Q: The target is the Rap1a immunity protein domain-containing protein from Chlorobium sp., possibly just one domain of it.

Target sequence: MKKILLVVTLCLLSFQTAQAEFKTGNGLVATWREYQKSCTGKTYNPNDDGFYTGYIAAVCDSSTHILFSIPEGATLGQACDVVGKWLDGHPEEWNKPAQQLVVKALKEAFPLGKKSAKRK

Starting design, an 89-residue minibinder: GLVRRFLARLAATQARQVEELRRRGASEKIVREFDRRFHETFYGLAAYLRDLRASPEYSPEEVREIIRALIARGASRFSSLFRYFLSRA

Structure prediction before any mutation:
């Protein structure tokens, strides 16, 4: 019981710390670079690698079939790569909010309208 | 509120899942990898929820729908993570 309470407290403190930081494309790109390093066996920052993976997963889980349509067979790694390659190609947008860029990249790769039309 | 209660529930569930992995004989390597995976994902998810709630792009109704979808699917993602590590124990 005391261990569970401690873990819950630490996780809630992490959420409050995240609330103090606003993420832009510049910050997201930095985490994308660490994700790439982890995928190629290089020395990497595991906090930034995990942040990138978790951020992309959260956008996918919250918004698929609402803002875009991730195909049933697509993996989280595929979504992470789609977003990362989009960021690499659009440095002029890196000053914008990170969530906005992730949504834009996923909308371009997995448009909602075509998938919704097939399902209905 | 709703977001805080969801995050607290995830953290409490993860703590119980770590104990269960150990009871089932999982190696400390497996337990540490599960714990690392959870915390990495949790931090990114928490940052997204902060950014979403601060975004001017979505109506309050859209934000609620997005948060409800995340709660439904996010819990499933963490349950699937646990089942994966159980199968490796």
């Amino acid at each position: 019981m005391k261990k569970i309470l401690l873990v819950v407290t630490l996780c809630l403190l992490s959420f409050q710390t995240a609330q103090a930081e606003f993420k832009t494309g510049n910050g997201l790109v930095a985490t994308w670079r660490e994700y790439q390093k982890s995928c190629t066996g290089k020395t990497y920052n595991p906090n930034d690698d995990g942040f990138y993976t978790g951020y992309i997963a959260a956008v996918c889980d919250s918004s698929t079939h609402i803002l875009f349509s991730i195909p049933e067979g697509a993996t989280l790694g595929q979504a992470c790569d789609v977003v990362g390659k989009w960021l690499d190609g659009h440095p002029e947008e890196w000053n914008k909010p990170a969530q906005q860029l992730v949504v834009k990249a996923l909308k371009e790769a997995f448009p909602l309208g075509k998938k919704s039309a097939k399902r209905k | 509120g709703l977001v805080r209660r969801f995050l607290a529930r995830l953290a409490a569930t993860q703590a119980r899942q770590v104990e269960e992995l150990r009871r089932r004989g999982a190696s400390e390597k497996i337990v540490r990898e599960f714990d690392r995976r959870f915390h990495e994902t949790f931090y990114g998810l928490a940052a997204y929820l902060r950014d979403l709630r601060a975004s001017p792009e979505y109506s309050p109704e859209e934000v609620r729908e997005i948060i409800r979808a995340l709660i439904a699917r996010g819990a499933s993602r963490f349950s699937s993570l646990f089942r994966y590590f159980l199968s490796r124990a």

How does the binder sit?

A: The structures and outcomes here all come from prediction, and no binding was measured. The binder has three helices. Helix 1 lies along the target's hydrophobic stretch from Ile4 to Phe15. Helix 2 crosses the target's Phe51, Tyr55 and Ala58, the following loop reaches its Gln99 and Gln100, and helix 3 covers its Asp61 and Ser62. Each round makes one replacement in the parent, the best design so far.

Q: Binder Tyr48, in helix 2, rests against target Tyr55, Ala58, Val59 and Gln99 and hydrogen-bonds to Ser62. I need a binder at least as good as the parent. Does Tyr48→His clear that bar?

A: No, it is predicted to fall short, and it has no reliable placement on the target. The smaller, more polar histidine probably cannot both fill this site and reach the serine.

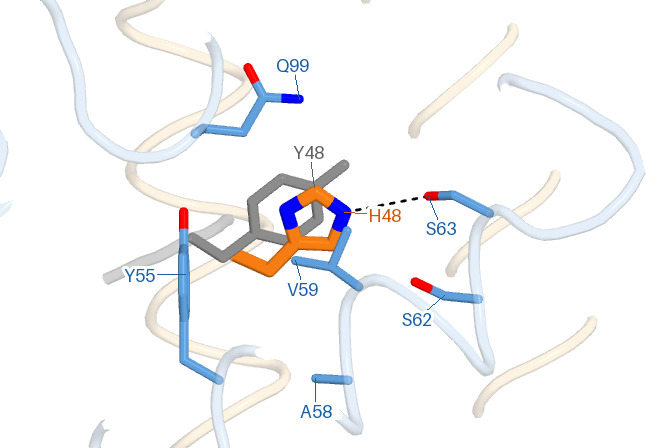
Tyr48→His near Tyr55, Ala58, Val59 and Ser62, with the old side chain gray, the new one orange and target residues blue. Throughout, dashed lines are the polar contacts of just the one model drawn; the description keeps to bonds found in a majority of the models.

Q: Binder Ala46, also in helix 2, touches target Phe15. Is Ala46→Leu good or bad for predicted binding?

A: Bad. No convincing complex emerges. Leucine suits an aromatic neighbor chemically, so lack of room is the likely trouble.

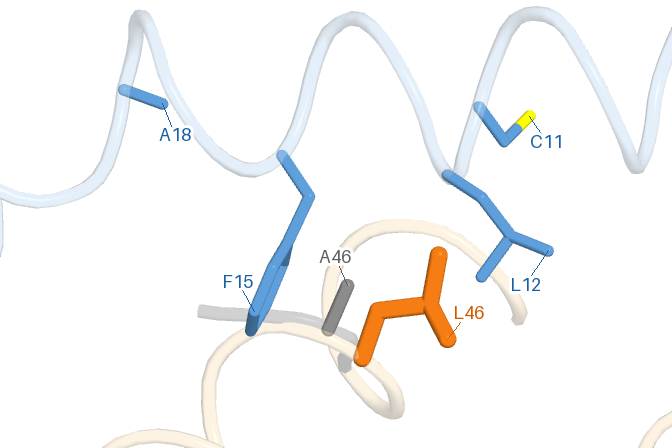
Ala46→Leu beside target Cys11, Leu12 and Phe15.

Q: In helix 1, binder Ala11 nestles against target Val7, Val8 and Cys11. Would Ala11→Leu tighten or loosen the modelled grip?

A: Loosen it, and the binder's position becomes uncertain. Alanine presumably lets the two helices approach closely, while leucine would wedge them apart.

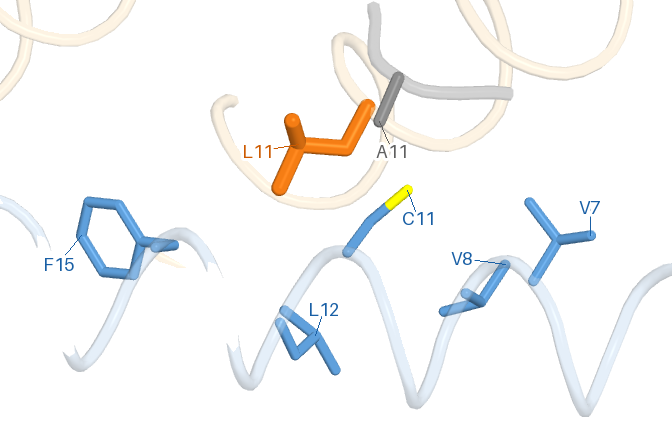
Ala11→Leu among target Val7, Val8 and Cys11.

Q: Ser55, in the binder's loop, hydrogen-bonds to target Gln99. Should I prioritize Ser55→Lys when choosing what to make?

A: No, predicted binding falls, with no dependable docked arrangement. A long, charged lysine may fit poorly where a short hydroxyl sat.

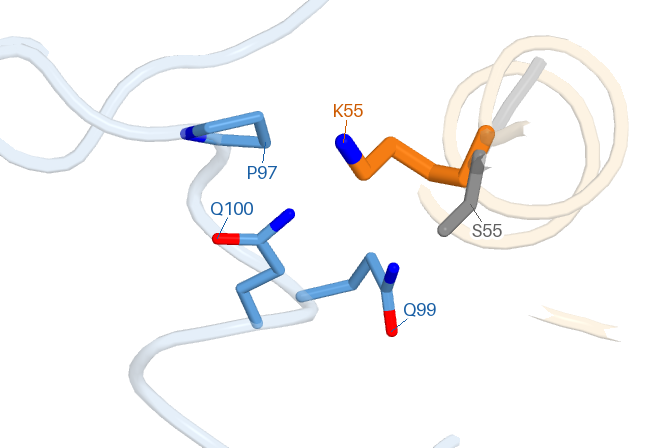
Ser55→Lys near target Gln99 and Gln100.

Q: Binder Tyr43, in helix 2, leans on target Phe51. I'm tempted to drop Tyr43→Phe from the panel. Would I miss a better binder?

A: No, it is expected to bind about the same. The ring now meets target Ser14 instead, and binder Tyr48 gains a hydrogen bond to target Ser63. The hydroxyl at position 43 seems dispensable.

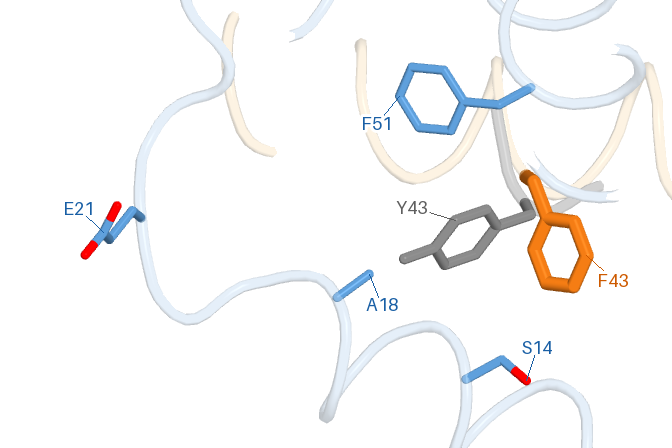
Tyr43→Phe with target Ser14 and Phe51.

Q: Binder Gly44, in helix 2, only grazes target Phe51, Gly54 and Tyr55. Does Gly44→Glu strengthen the hold?

A: No, predicted binding weakens, and the binder finds no settled position. Glutamate probably forces bulk and charge into a tight, largely nonpolar gap. Sparse contact need not mean spare room.

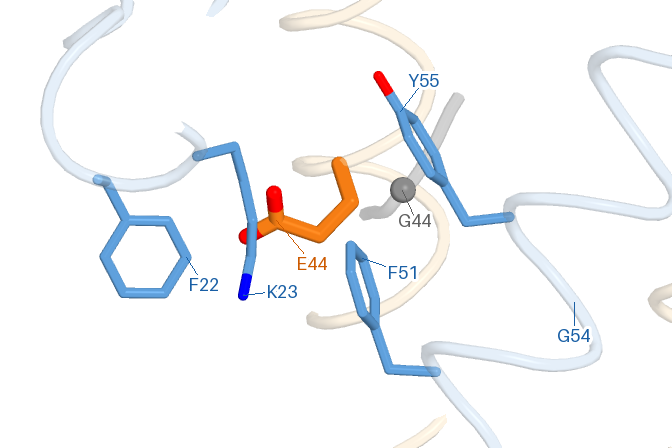
Gly44→Glu facing target Phe51, Gly54 and Tyr55.

Q: In helix 3, binder Leu70 sits against target Ala58 and Ser62. Does Leu70→Lys at least equal the parent?

A: No, it falls short in the prediction, which offers no trustworthy complex. Losing leucine's packing and partly burying a charge would plausibly cost more than nearby target Asp61 could repay.

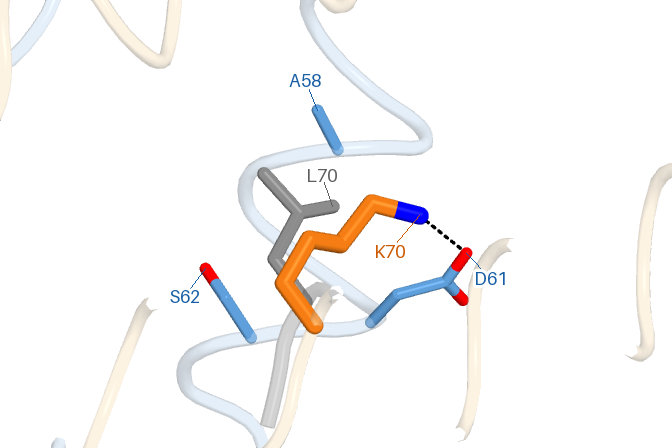
Leu70→Lys near target Ala58, Asp61 and Ser62.

Q: Back in helix 2, binder Leu45 contacts target Ala58. Good or bad for predicted binding: Leu45→Val?

A: Good, and this variant becomes the parent. Valine touches both Gly54 and Ala58 of the target, although binder Thr41 loses its contact with that glycine. A shorter hydrophobic side chain may fit this flat surface more snugly.

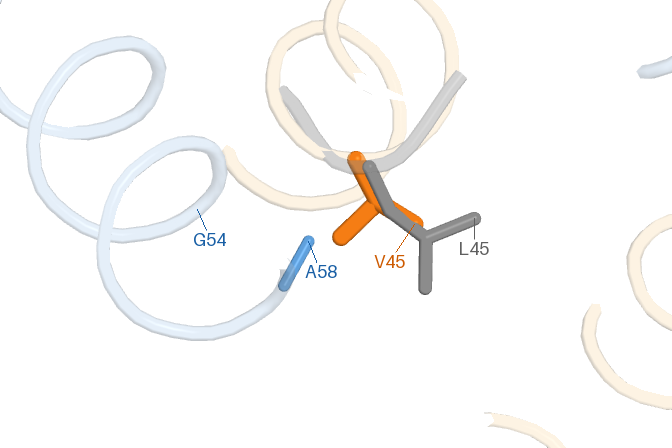
Leu45→Val against target Gly54 and Ala58.

Q: Binder Glu40, in helix 2, lies against target Pro46, Asn47 and Gly50. Would Glu40→Gly tighten or loosen the grip?

A: Tighten it, by a large predicted margin, so Gly40 joins Val45 in the parent. The glycine forms a backbone-to-backbone hydrogen bond with target Phe51. Binder Glu33 gains packing and a hydrogen bond with target Tyr44, and binder Arg36 bonds to target Asn45. Binder Asp51 loses its contact with target Phe22, and binder Ser55 its bond to target Gln99.

Removing the side chain probably lets the backbones draw together. It may also relieve repulsion, since Glu40 lies near target Asp49 in the starting design.

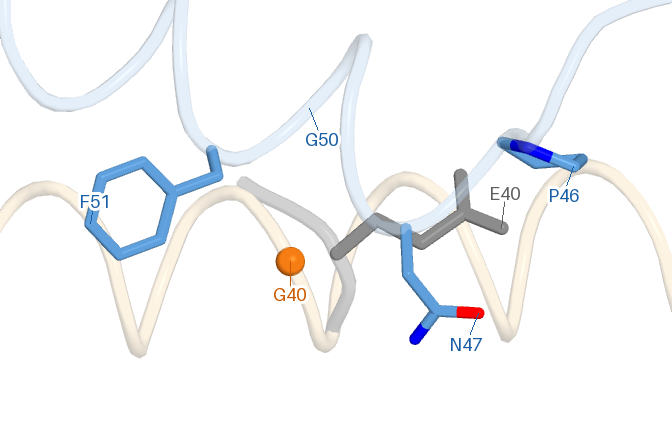
Glu40→Gly beside target Pro46, Asn47, Gly50 and Phe51.

Q: Binder Phe85, late in helix 3, rests on target Thr53. Does Phe85→Ile deserve priority?

A: Not particularly; predicted binding is about unchanged, and the parent stays. Isoleucine keeps the Thr53 contact, while other contacts come and go elsewhere. An aromatic ring appears unnecessary here.

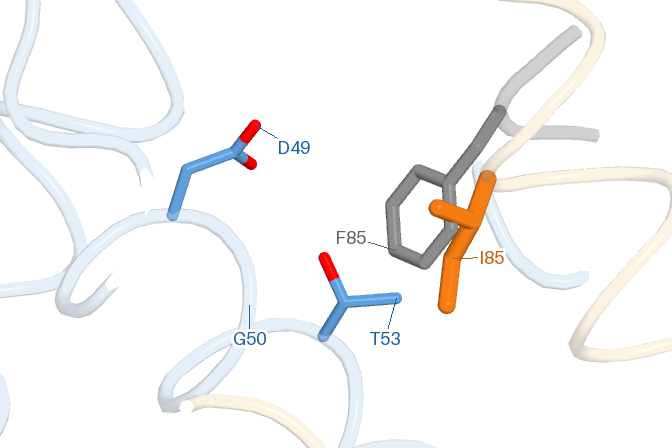
Phe85→Ile next to target Thr53.

Q: Glu57, in the binder's loop, touches target Gln100. If I drop Glu57→Arg, do I lose a better binder?

A: No, drop it; computed binding declines. Arginine still touches Gln100, while binder Phe42 loses contact with target Phe15. The reversed charge may matter, but the contacts give no clear explanation.

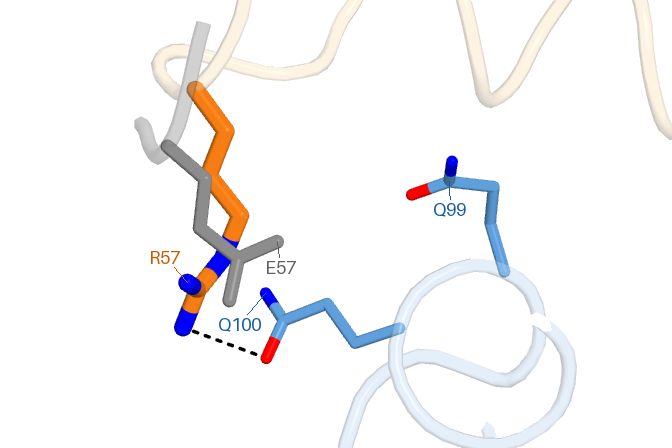
Glu57→Arg near target Gln99 and Gln100.

Q: The binder's Ile66, in helix 3, meets target Ser62. Does Ile66→Met strengthen the hold?

A: Yes, predicted binding strengthens, and Met66 is carried forward with Val45 and Gly40. Methionine keeps the Ser62 contact and also reaches the target's own Ile66 and Leu67. Its longer, flexible chain seems well suited to that hydrophobic loop.

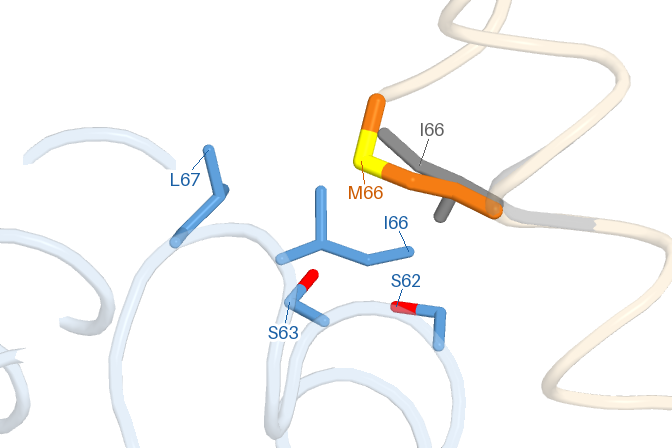
Binder Ile66→Met with target Ser62, Ile66 and Leu67.

Q: Binder Glu62, in helix 3, has no consistent contact with the target. Does Glu62→Gln clear the bar set by the parent?

A: Yes, it roughly matches it in the prediction, so the parent is kept. Glutamine finds no lasting partner either, and binder Met66 slips off target Ile66. The charge at position 62 seems to matter little.

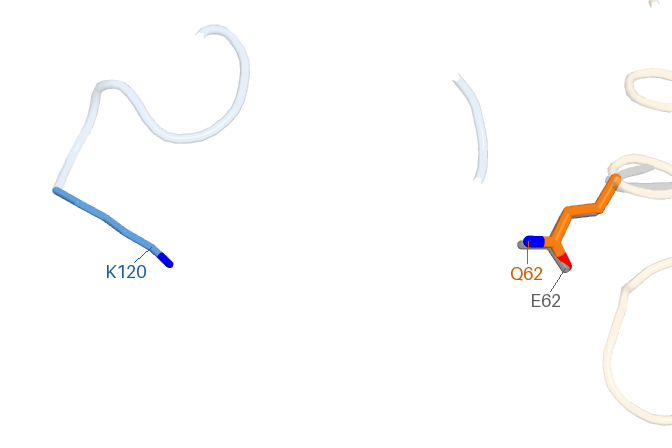
Glu62→Gln with target Lys120.

Q: Binder Arg37, in helix 2, touches and hydrogen-bonds to target Tyr44 and forms a salt bridge with Asp49. Is Arg37→Val good or bad?

A: Neither, by prediction, and Arg37 stays. Valine contacts target Pro46 instead, while binder Glu33 loses that proline and binder Arg36 loses its bond to target Asn45. The lost polar links may be worth little, perhaps because water competes for them.

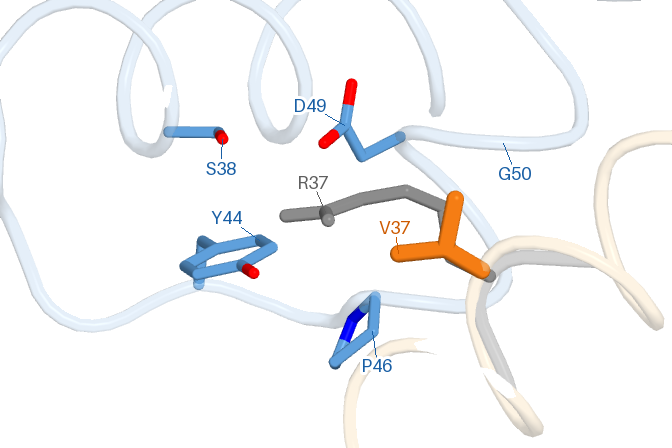
Arg37→Val near target Tyr44, Pro46 and Asp49.

Q: Its neighbor, binder Arg36, hydrogen-bonds to target Asn45 and Asn47, bonds to the latter through its backbone too, and lies on Pro46. Would Arg36→Ile tighten or loosen the modelled grip?

A: Neither, likely, so the parent stands. Isoleucine lies against target Pro46 and Asn47 without those hydrogen bonds. Nonpolar contact may be an adequate substitute on this loop.

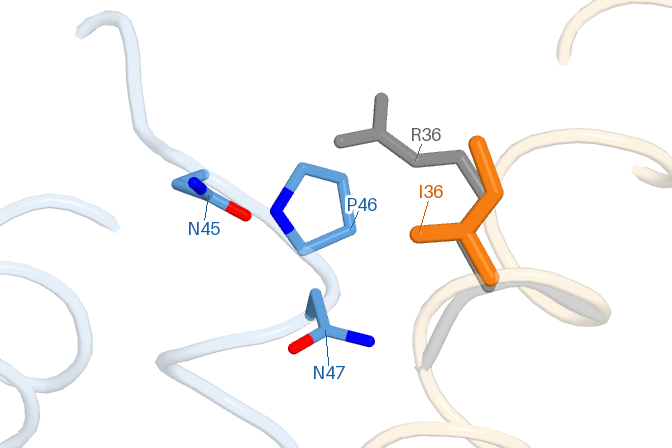
Arg36→Ile against target Asn45, Pro46 and Asn47.

Q: Binder Arg22, in helix 1, makes no persistent target contact. Should I prioritize Arg22→Ser?

A: There is no particular reason to; expected binding stays level and the parent is retained. Serine does not engage the target either, suggesting this position lies outside the interface.

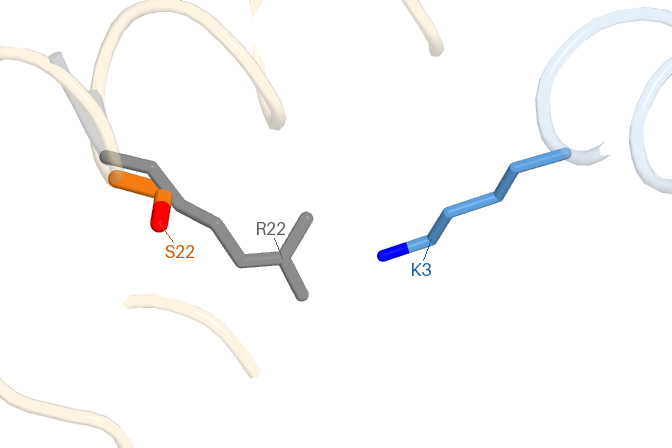
Arg22→Ser with target Lys3.

Q: Binder Asp51, in helix 2, hydrogen-bonds to target Tyr55. Would leaving out Asp51→Ala mean missing a better binder?

A: No, it is predicted to bind about the same, and Asp51 stays. Alanine touches target Gln99, binder Glu19 gains a salt bridge with target Lys3, and binder Glu57 loses a hydrogen bond to target Gln100. The bond to Tyr55 appears expendable, or else the new contacts offset it.

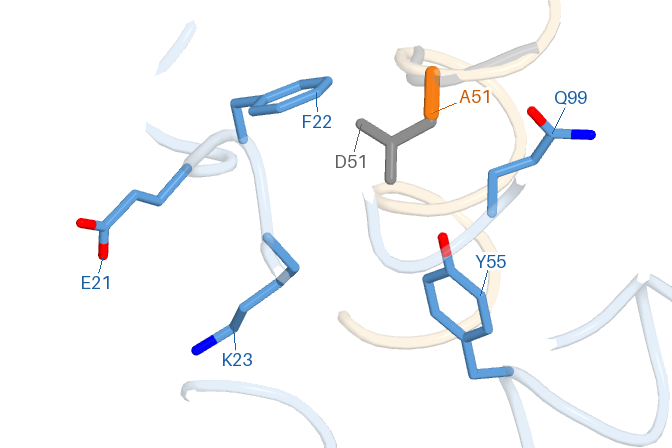
Asp51→Ala near target Tyr55 and Gln99.

Q: Which design is best overall?

A: The one combining Leu45→Val, Glu40→Gly and Ile66→Met. It is predicted to bind far better than the starting design, and its interface is modelled with confidence.

Final sequence: GLVRRFLARLAATQARQVEELRRRGASEKIVREFDRRFHGTFYGVAAYLRDLRASPEYSPEEVREMIRALIARGASRFSSLFRYFLSRA

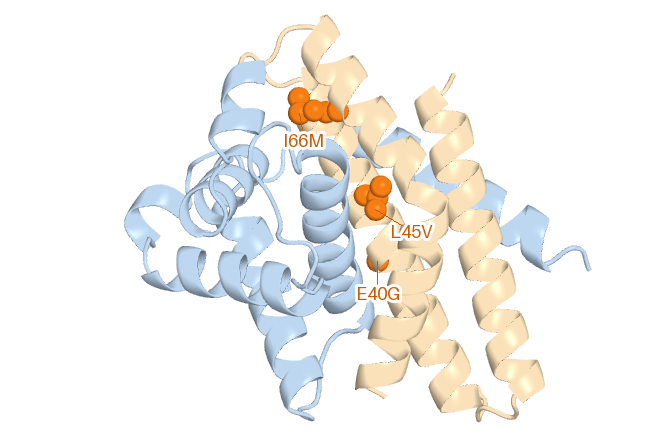
The whole final complex, with the target pale blue, the binder pale orange and side chains that differ from the start as orange spheres.

Q: What does this target want from a binder?

A: The predictions favor close approach along the target's helices. On the binder, that means glycine at 40, the largest gain, and small residues at 11, 44 and 46. They also favor valine at 45 over target Gly54 and Ala58, tyrosine at 48 spanning target Tyr55 to Ser62, leucine at 70, and methionine at 66 reaching the target's hydrophobic loop.

They argue against leucine at binder positions 11 and 46, glutamate at 40 and 44, histidine at 48, lysine at 55 and 70, and arginine at 57. Positions 22, 36, 37, 43, 51, 62 and 85 each tolerate the one replacement tried, even where hydrogen bonds or a salt bridge are lost. In these models, a close fit appears to count for more than polar links around the edge.